The target is a Pseudomonas phage tail protein: MNNIDWSQLRKAEDIKAETEASRLAPLIAAETQWAEQERKFAGEQLEAIEDGESVAGTEREWRDYRTQVRAWKLGAAGYPDSNLRPARPI

The starting antibody Fv, numbered sequentially along each chain: VH: EVQLVQSGAEVKKPGESLKISCKGSGYTSTNGVVGWVRQMPGKGLEWMGYIILNKDVARYSEKFKVQVTISADKSISTAYLQWSSLKASDTAMYYCARNRNPLSKMFHLDVWGQGTLVTVSS VL: DIVMTQTPLSLSVTPGQPASISCRSSQSLSFLGVNNFLHWYLQKPGQSPQLLIYEVSNRASGVPDRFSGSGSGTDFTLKISRVEAEDVGVYYCMQILLEPYTFGQGTKVEIK

Modelled complex:
């Protein structure tokens, strides 16, 4: 009678999970850095609009963009694919 | 406020094409996703995929990637699920769903359409 | 694919009694210190699914406080402190850590 070694099955799953984390971690780090920079940039655009400067995009568009950038994290649709990042107002 | 209204029930034969719709009411002036979920008769829920509206990009569960096309027409707030050649095994209830706030942080579907029953029989 | 396994698959409850539904994932849903990639849905008879609990433990809008969710890693639980007639239906857990997103097979809750 062949006994299934359940400990070996769990070890394989653990190795797969660790490999996937190693693959995803640098992507997540890059997207986190990008999102932080963009949140700051959107805030600067909103300040410029408040100051009466000419800026591409409306106040509402920049507020929405900043919200989308704050939501750009693991669990968001398309994350962490950089091609699917929120796009700045034009 | 936000509602999803799906097209009516369909009775089709194997080999026929079909495109069902999911129309949002209320304004979605910006981004979000519309997801599609299958429920075979007497079975549980299966995530099929979604479309990211502002990117016009669909992503699929591998199981469904070859079998269906997910698309949208943002000008009329409508998402679509389409088959080029139906099979009897496509008989199911199909739901569309989306997040109520299109700026939402995490993928969770809190607005659901009423479902479209698709029956494929010889 | 991450497999979500619910137990029990069917539950018959006397009104006013508690109910507990377990959801186990084939791999940890904790990733880089974040543990919120699980939702619960309820599908009442003849209706579309509805969001019940999001991010493990947060009740969706309009959901009574007799519903609670908990868990981490691979083990998650939905509890109903006092089951009412309106609570009948099929309960599904759903993981949203990795695509393809997956549902559990469902737990049918009935009144005795």
């Amino acid at each position: 009678m062949n006994n299934i070694d359940w400990s070996q099955l769990r070890k394989a799953e653990d190795i797969k999970a660790e490999t996937e984390a190693s693959r995803l971690a640098p992507l997540i780090a890059a997207e986190t850095q990008w999102a932080e920079q963009e949140r700051k940039f959107a805030g600067e655009q909103l300040e410029a609009i408040e100051d009466g400067e000419s800026v591409a995009g409306t106040e509402r568009e920049w507020r929405d963009y900043r919200t989308q950038v704050r939501a750009w994290k693991l669990g968001a649709a398309g994350y962490p694919d950089s091609n699917l990042r929120p796009a700045r107002p034009i | 406020e936000v509602q999803l209204v799906q097209s009516g029930a369909e009775v089709k034969k194997p080999g026929e094409s079909l495109k069902i719709s999911c129309k949002g009411s209320g304004y979605t002036s910006t981004n979000g996703v519309v997801g599609w979920v299958r429920q075979m008769p007497g079975k549980g829920l299966e995530w099929m995929g979604y479309i990211i509206l502002n990117k016009d990009v669909a992503r699929y569960s591998e199981k469904f990637k070859v079998q269906v096309t997910i698309s949208a027409d943002k000008s009329i707030s409508t998402a679509y699920l389409q088959w080029s050649s139906l099979k009897a095994s496509d008989t199911a209830m199909y739901y569309c769903a989306r997040n109520r706030n299109p700026l939402s942080k995490m993928f969770h579907l809190d607005v659901w359409g009423q479902g479209t029953l698709v029956t494929v029989s010889s | 694919d991450i497999v979500m396994t619910q137990t029990p698959l069917s539950l018959s409850v006397t009104p006013g009694q508690p109910a507990s539904i377990s959801c186990r994932s084939s791999q940890s849903l904790s990733f880089l210190g974040v543990n919120n990639f699980l939702h619960w849905y309820l599908q009442k008879p003849g209706q579309s699914p509805q969001l019940l609990i999001y991010e493990v433990s947060n009740r969706a809008s309009g959901v009574p406080d007799r519903f609670s969710g908990s868990g981490s890693g691979t083990d998650f639980t939905l509890k109903i402190s006092r089951v009412e007639a309106e609570d009948v239906g099929v309960y599904y857990c759903m993981q949203i850590l990795l695509e393809p997103y997956t549902f559990g097979q469902g737990t049918k809750v009935e009144i005795k």

All structures and binding effects described here come from computation, not from measurement.

## Mutant 1

The substitutions are VH Y50D and VH L103K. Y50 rests on target A77 and hydrogen-bonds to the target's G78 backbone, while L103 lies against target D64, T67 and Q68. The mutant is expected to be a much weaker binder than its parent sequence, the starting Fv. It cannot be placed reliably on the target, perhaps because two packing side chains have become charged.

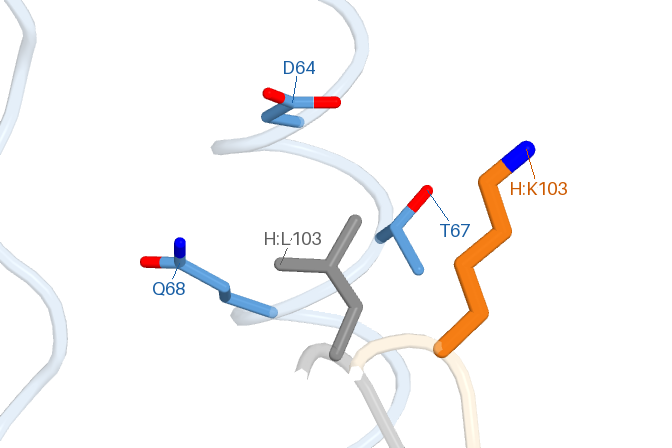
VH L103K, overlaid on the parent's pose beside target D64, T67 and Q68, with the old side chain gray, the new one orange and target residues blue. Each close-up shows one of several predicted models, with close polar atoms joined by dashes; the text counts only contacts that most of the models share.

## Mutant 2

VH R59E reverses a charge that grazes target G78, D81 and L84, and VL F37Y adds a hydroxyl to a ring lying on target L74 and G75. A much weaker binder is expected, with no dependable model of the complex. Repulsion from target D81 or a poorly accommodated hydroxyl could be responsible.

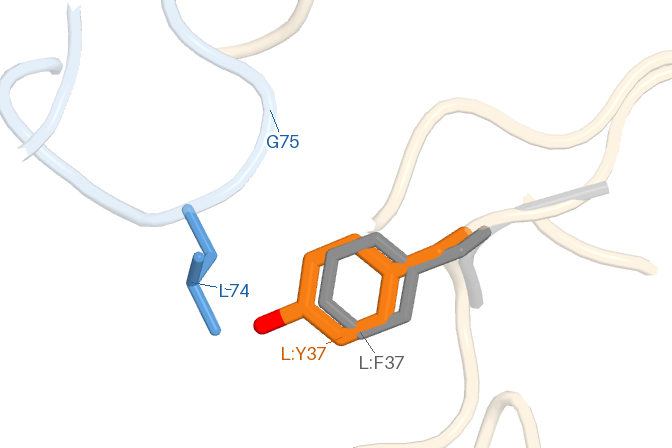
VL F37Y beside target L74 and G75.

## Mutant 3

VH K55S shortens a lysine that touches target L84 and hydrogen-bonds to the target's R85 backbone. VL I96Y enlarges a residue just reaching target G75. Expected binding is about unchanged. The serine loses the hydrogen bond, but the tyrosine settles against target G75 and VH K105 and M106 gain contacts, which may compensate.

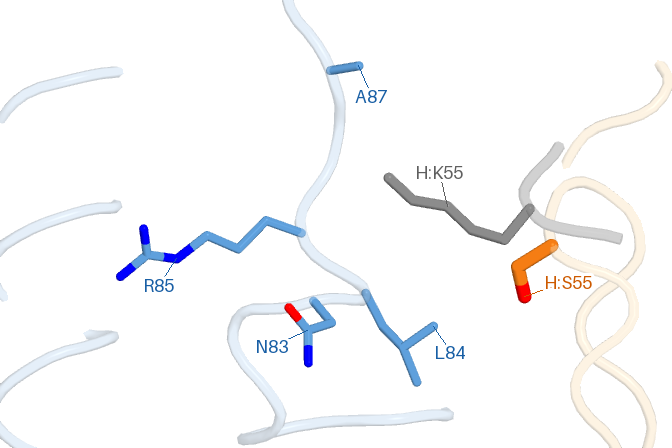
VH K55S near target N83, L84, R85 and A87.

## Mutant 4

VH Y50R replaces the tyrosine on target A77 and G78, and VL F31L the phenylalanine on target A21, L24, I28 and L74. This mutant is expected to bind far more weakly. No convincing complex emerges, plausibly because two nonpolar patches lose their aromatic partners together.

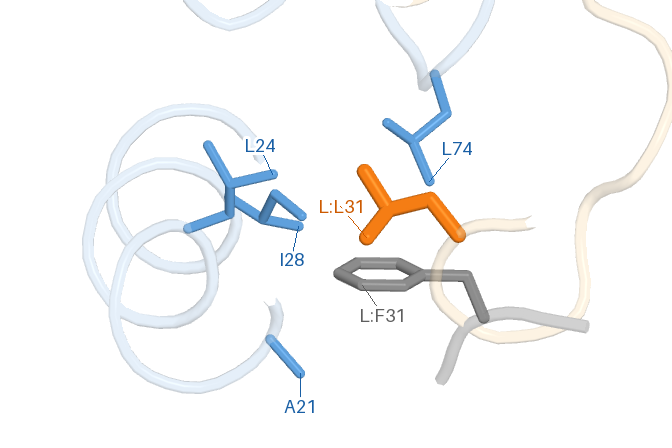
VL F31L among target A21, L24, I28 and L74.

## Mutant 5

VH H108R alters a residue with no lasting target contact, and VL L98E one that skims target E20 and L24. The result is expected to be neither stronger nor weaker as a binder. The glutamate sits near the like charge of target E20, a mismatch that this margin of the interface seems to tolerate.

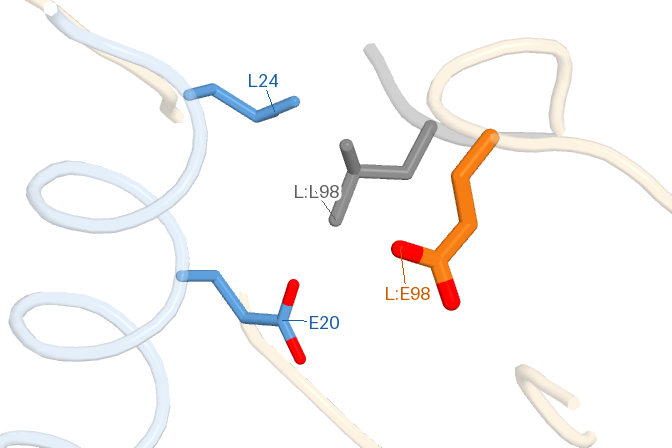
VL L98E near target E20 and L24.

## Mutant 6

VH I52F and VH R59Y bring rings into CDR-H2, where I52 contacts target A77 and L84, and R59 brushes target G78, D81 and L84. The pair is expected to make a much weaker binder. Its placement is uncertain, so crowding around target L84 is only a guess, though both mutants lacking VH R59 have fared badly.

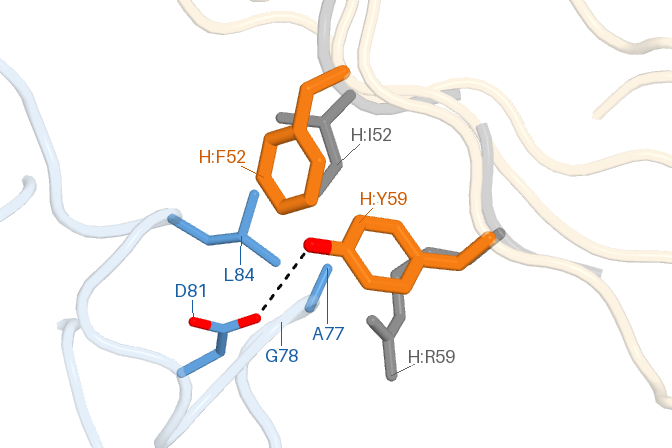
VH I52F and R59Y with target A77, G78, D81 and L84.

## Mutant 7

VH I52V trims the side chain on target A77 and L84, while VH F107I changes a residue whose backbone hydrogen-bonds to that of target G75. A comparable binder is expected. The valine keeps only target L84, but the isoleucine picks up target A77 and retains the hydrogen bond, which apparently needs no ring.

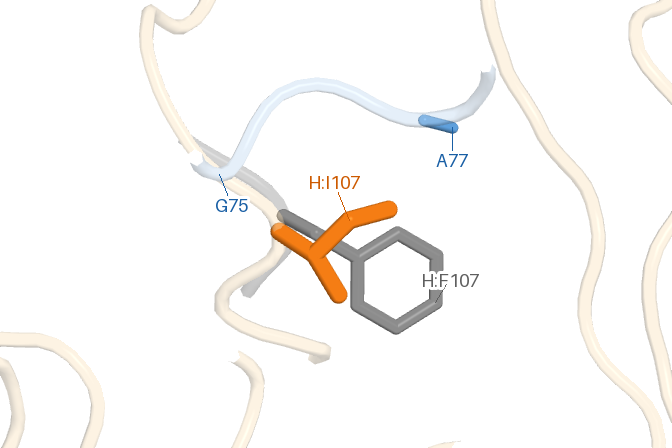
VH F107I beside target G75 and A77.

## Mutant 8

VH K55H and VH K105L replace two lysines, the first engaging target L84 and the R85 backbone, the second touching target A71. This mutant is expected to be a stronger binder and becomes the parent sequence.

The histidine stays against target L84 and hydrogen-bonds to the backbones of both L84 and R85. The leucine nestles against target W72 and A76, its own backbone bonding to that of target A77. A nonpolar side chain probably suits this patch better than lysine, though either substitution could supply the gain.

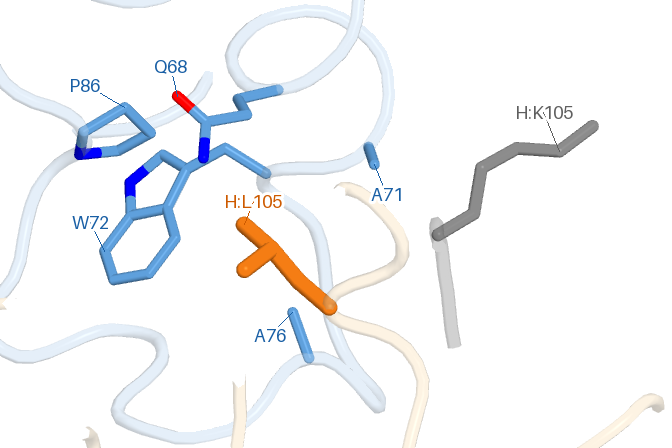
VH K105L with target Q68, A71, W72, A76 and P86, the old binder overlaid on the new pose.

## Mutant 9

VH Y50G removes the side chain on target A77 and G78, and VL L98D replaces a leucine grazing target E20. Against the new parent sequence, a weaker binder is expected. Neither new residue keeps hold of the target, and losing the tyrosine's packing and hydrogen bond is the likelier cause.

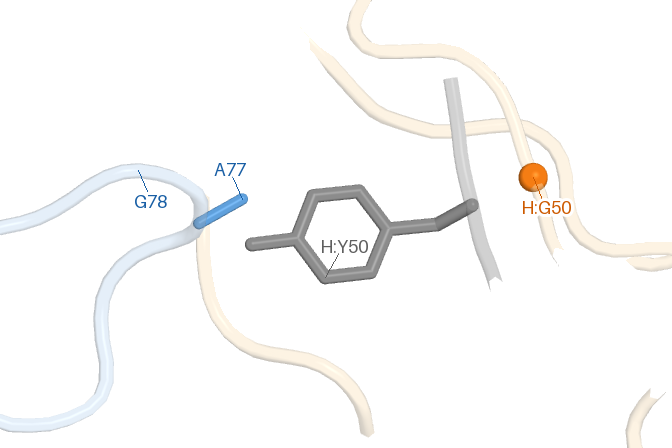
VH Y50G beside target A77 and G78.

## Mutant 10

VH Y50Q exchanges the same tyrosine on target A77 and G78, alongside VH N54G at a glancing contact with target A87. The mutant is expected to be a weaker binder. The glycine has no steady contact and the glutamine scarcely reaches target A77, suggesting that a flexible amide cannot stand in for the phenol ring.

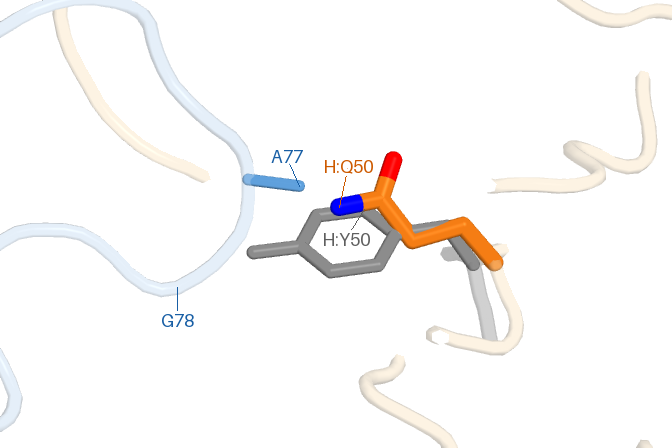
VH Y50Q beside target A77 and G78.

## Mutant 11

VL Q27Y changes a residue without a stable target contact, and VL I96L one that brushes target G75. Expected binding stays about level. The tyrosine reaches target A17, E18 and A21, while the leucine remains marginal. Losses elsewhere, including VL F31 on target L24, may offset the new packing.

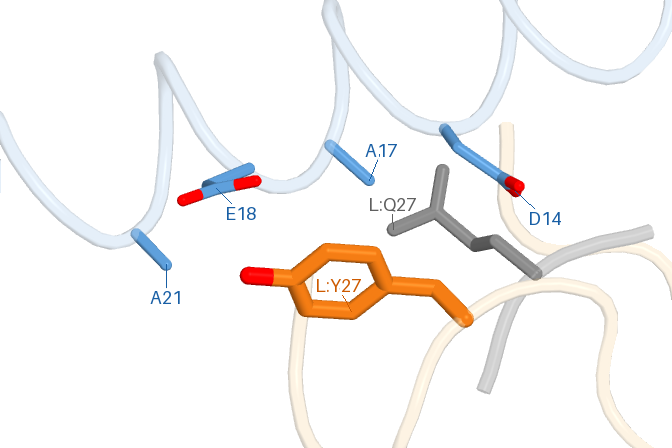
VL Q27Y with target D14, A17, E18 and A21.

## Mutant 12

VH I52W enlarges the residue on target A77 and L84, and VL L97I reshapes one skimming target L74. This is expected to be about as strong a binder as the parent sequence. The tryptophan keeps only target A77, the isoleucine disengages, and VH R59 forms a salt bridge with target D81. Bulk at VH position 52 therefore seems insufficient to explain mutant 6.

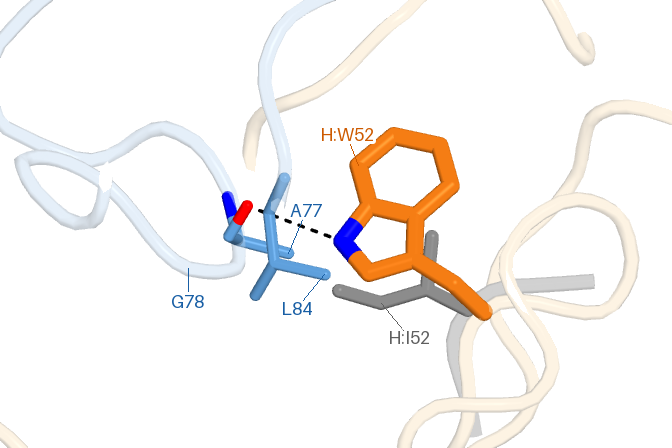
VH I52W with target A77, G78 and L84.

## Mutant 13

VH H55N replaces the histidine bonded to the target's L84 and R85 backbone, and VH M106L the methionine on target G75. A weaker binder is expected. Although the leucine spreads over target K73, G75 and A76, the asparagine only grazes target N83 to R85, so the lost hydrogen bonds probably matter more.

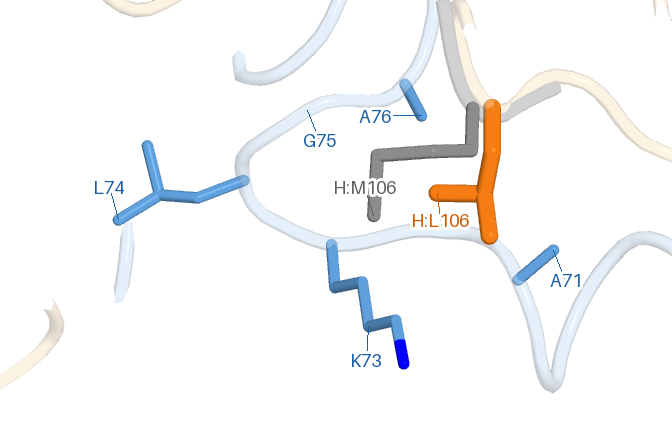
VH M106L with target A71 and K73 to A76.

## Mutant 14

VL F37S takes the ring off target L74 and G75, and VL L98Q alters a slight contact with target E20. Little change in binding is expected. Neither new residue engages steadily, but VH M106 gains target A71, K73 and A76, possibly making up for the ring.

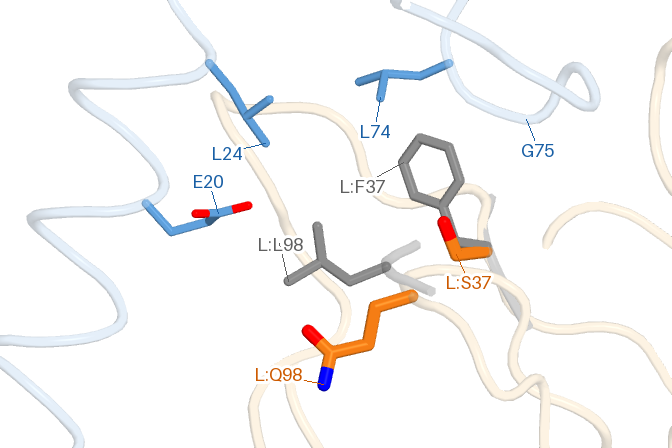
VL F37S and L98Q with target E20, L24, L74 and G75.

## Mutant 15

VH Y50A shrinks the side chain on target A77 and G78, while VL F37W expands the one on target L74 and G75. The mutant is expected to be a far weaker binder and has no trustworthy bound model. Crowding by the tryptophan may compound the loss of the tyrosine.

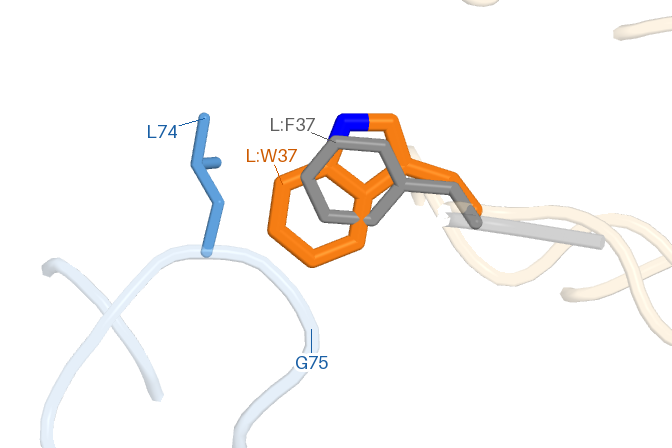
VL F37W beside target L74 and G75.

## Mutant 16

VH S104T and VH H108N change CDR-H3 residues that have no persistent target contact. Together they are expected to give a stronger binder, and both enter the parent sequence. The threonine now meets target A71, and VH M106 gains target A76, while the asparagine remains unengaged. Threonine's added methyl group is a plausible reason, although the asparagine could influence the loop's shape.

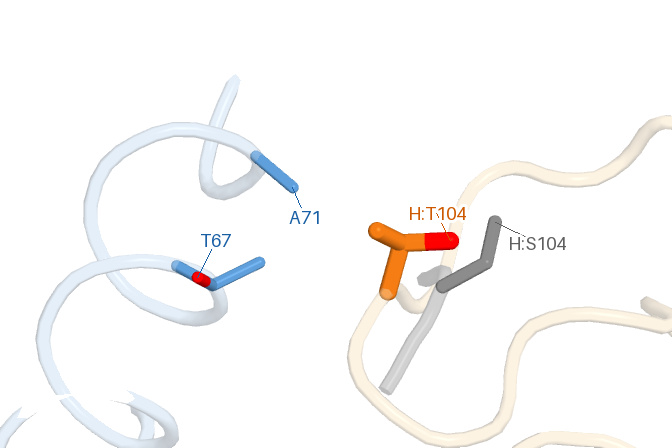
VH S104T beside target T67 and A71.

## Mutant 17

VH L103P replaces the leucine on target D64 and T67, and VL F37L the ring on target L74 and G75. This mutant is expected to be a stronger binder, and both substitutions are kept.

The proline's backbone accepts a hydrogen bond from target Q68, while VH P102 takes over target D64 and T67. VL L37 preserves the ring's contacts with less bulk, and VH H55 adds a bond to the target's N83 backbone. Proline may hold CDR-H3 in a favorable shape, but the two contributions cannot be separated.

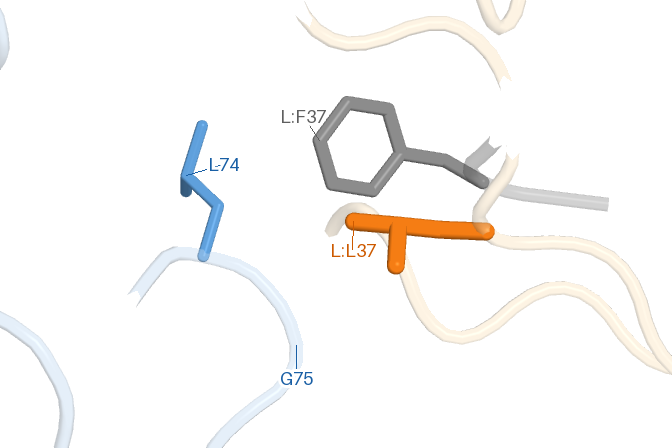
VL F37L beside target L74 and G75.

## What the predictions favor

Mutant 17 is the best design overall and is expected to be a much stronger binder than the starting Fv. It carries VH K55H, L103P, S104T, K105L and H108N, with VL F37L.

Its sequence: VH: EVQLVQSGAEVKKPGESLKISCKGSGYTSTNGVVGWVRQMPGKGLEWMGYIILNHDVARYSEKFKVQVTISADKSISTAYLQWSSLKASDTAMYYCARNRNPPTLMFNLDVWGQGTLVTVSS VL: DIVMTQTPLSLSVTPGQPASISCRSSQSLSFLGVNNLLHWYLQKPGQSPQLLIYEVSNRASGVPDRFSGSGSGTDFTLKISRVEAEDVGVYYCMQILLEPYTFGQGTKVEIK

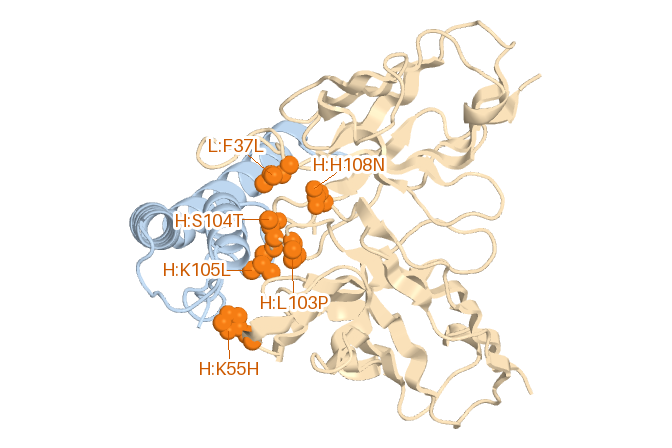
The final complex, with the target pale blue, the binder pale orange and side chains that differ from the start as orange spheres.

Because substitutions come in pairs, preferences at single positions are inferences. The predictions favor an uncharged stretch from VH P102 to F107, draped over the target between D64 and A77. Proline at VH 103, threonine at 104 and leucine at 105 suit this surface, with backbone hydrogen bonds from the loop to target Q68, G75 and A77.

In CDR-H2, they favor VH Y50 on target A77 and G78, and VH H55 bonding along the target's backbone from N83 to R85. VH position 52 accepts hydrophobic residues of several sizes. Nonpolar VL F31 and L32 cover the target helix around A21 and L24, while a modest leucine at VL 37 fits target L74 and G75.

The predictions argue against replacing VH Y50 or R59, giving up the hydrogen bonds of VH H55, or putting a ring larger than phenylalanine at VL 37. Extra contacts at the margin, such as those of VL Y27, bring no evident predicted gain.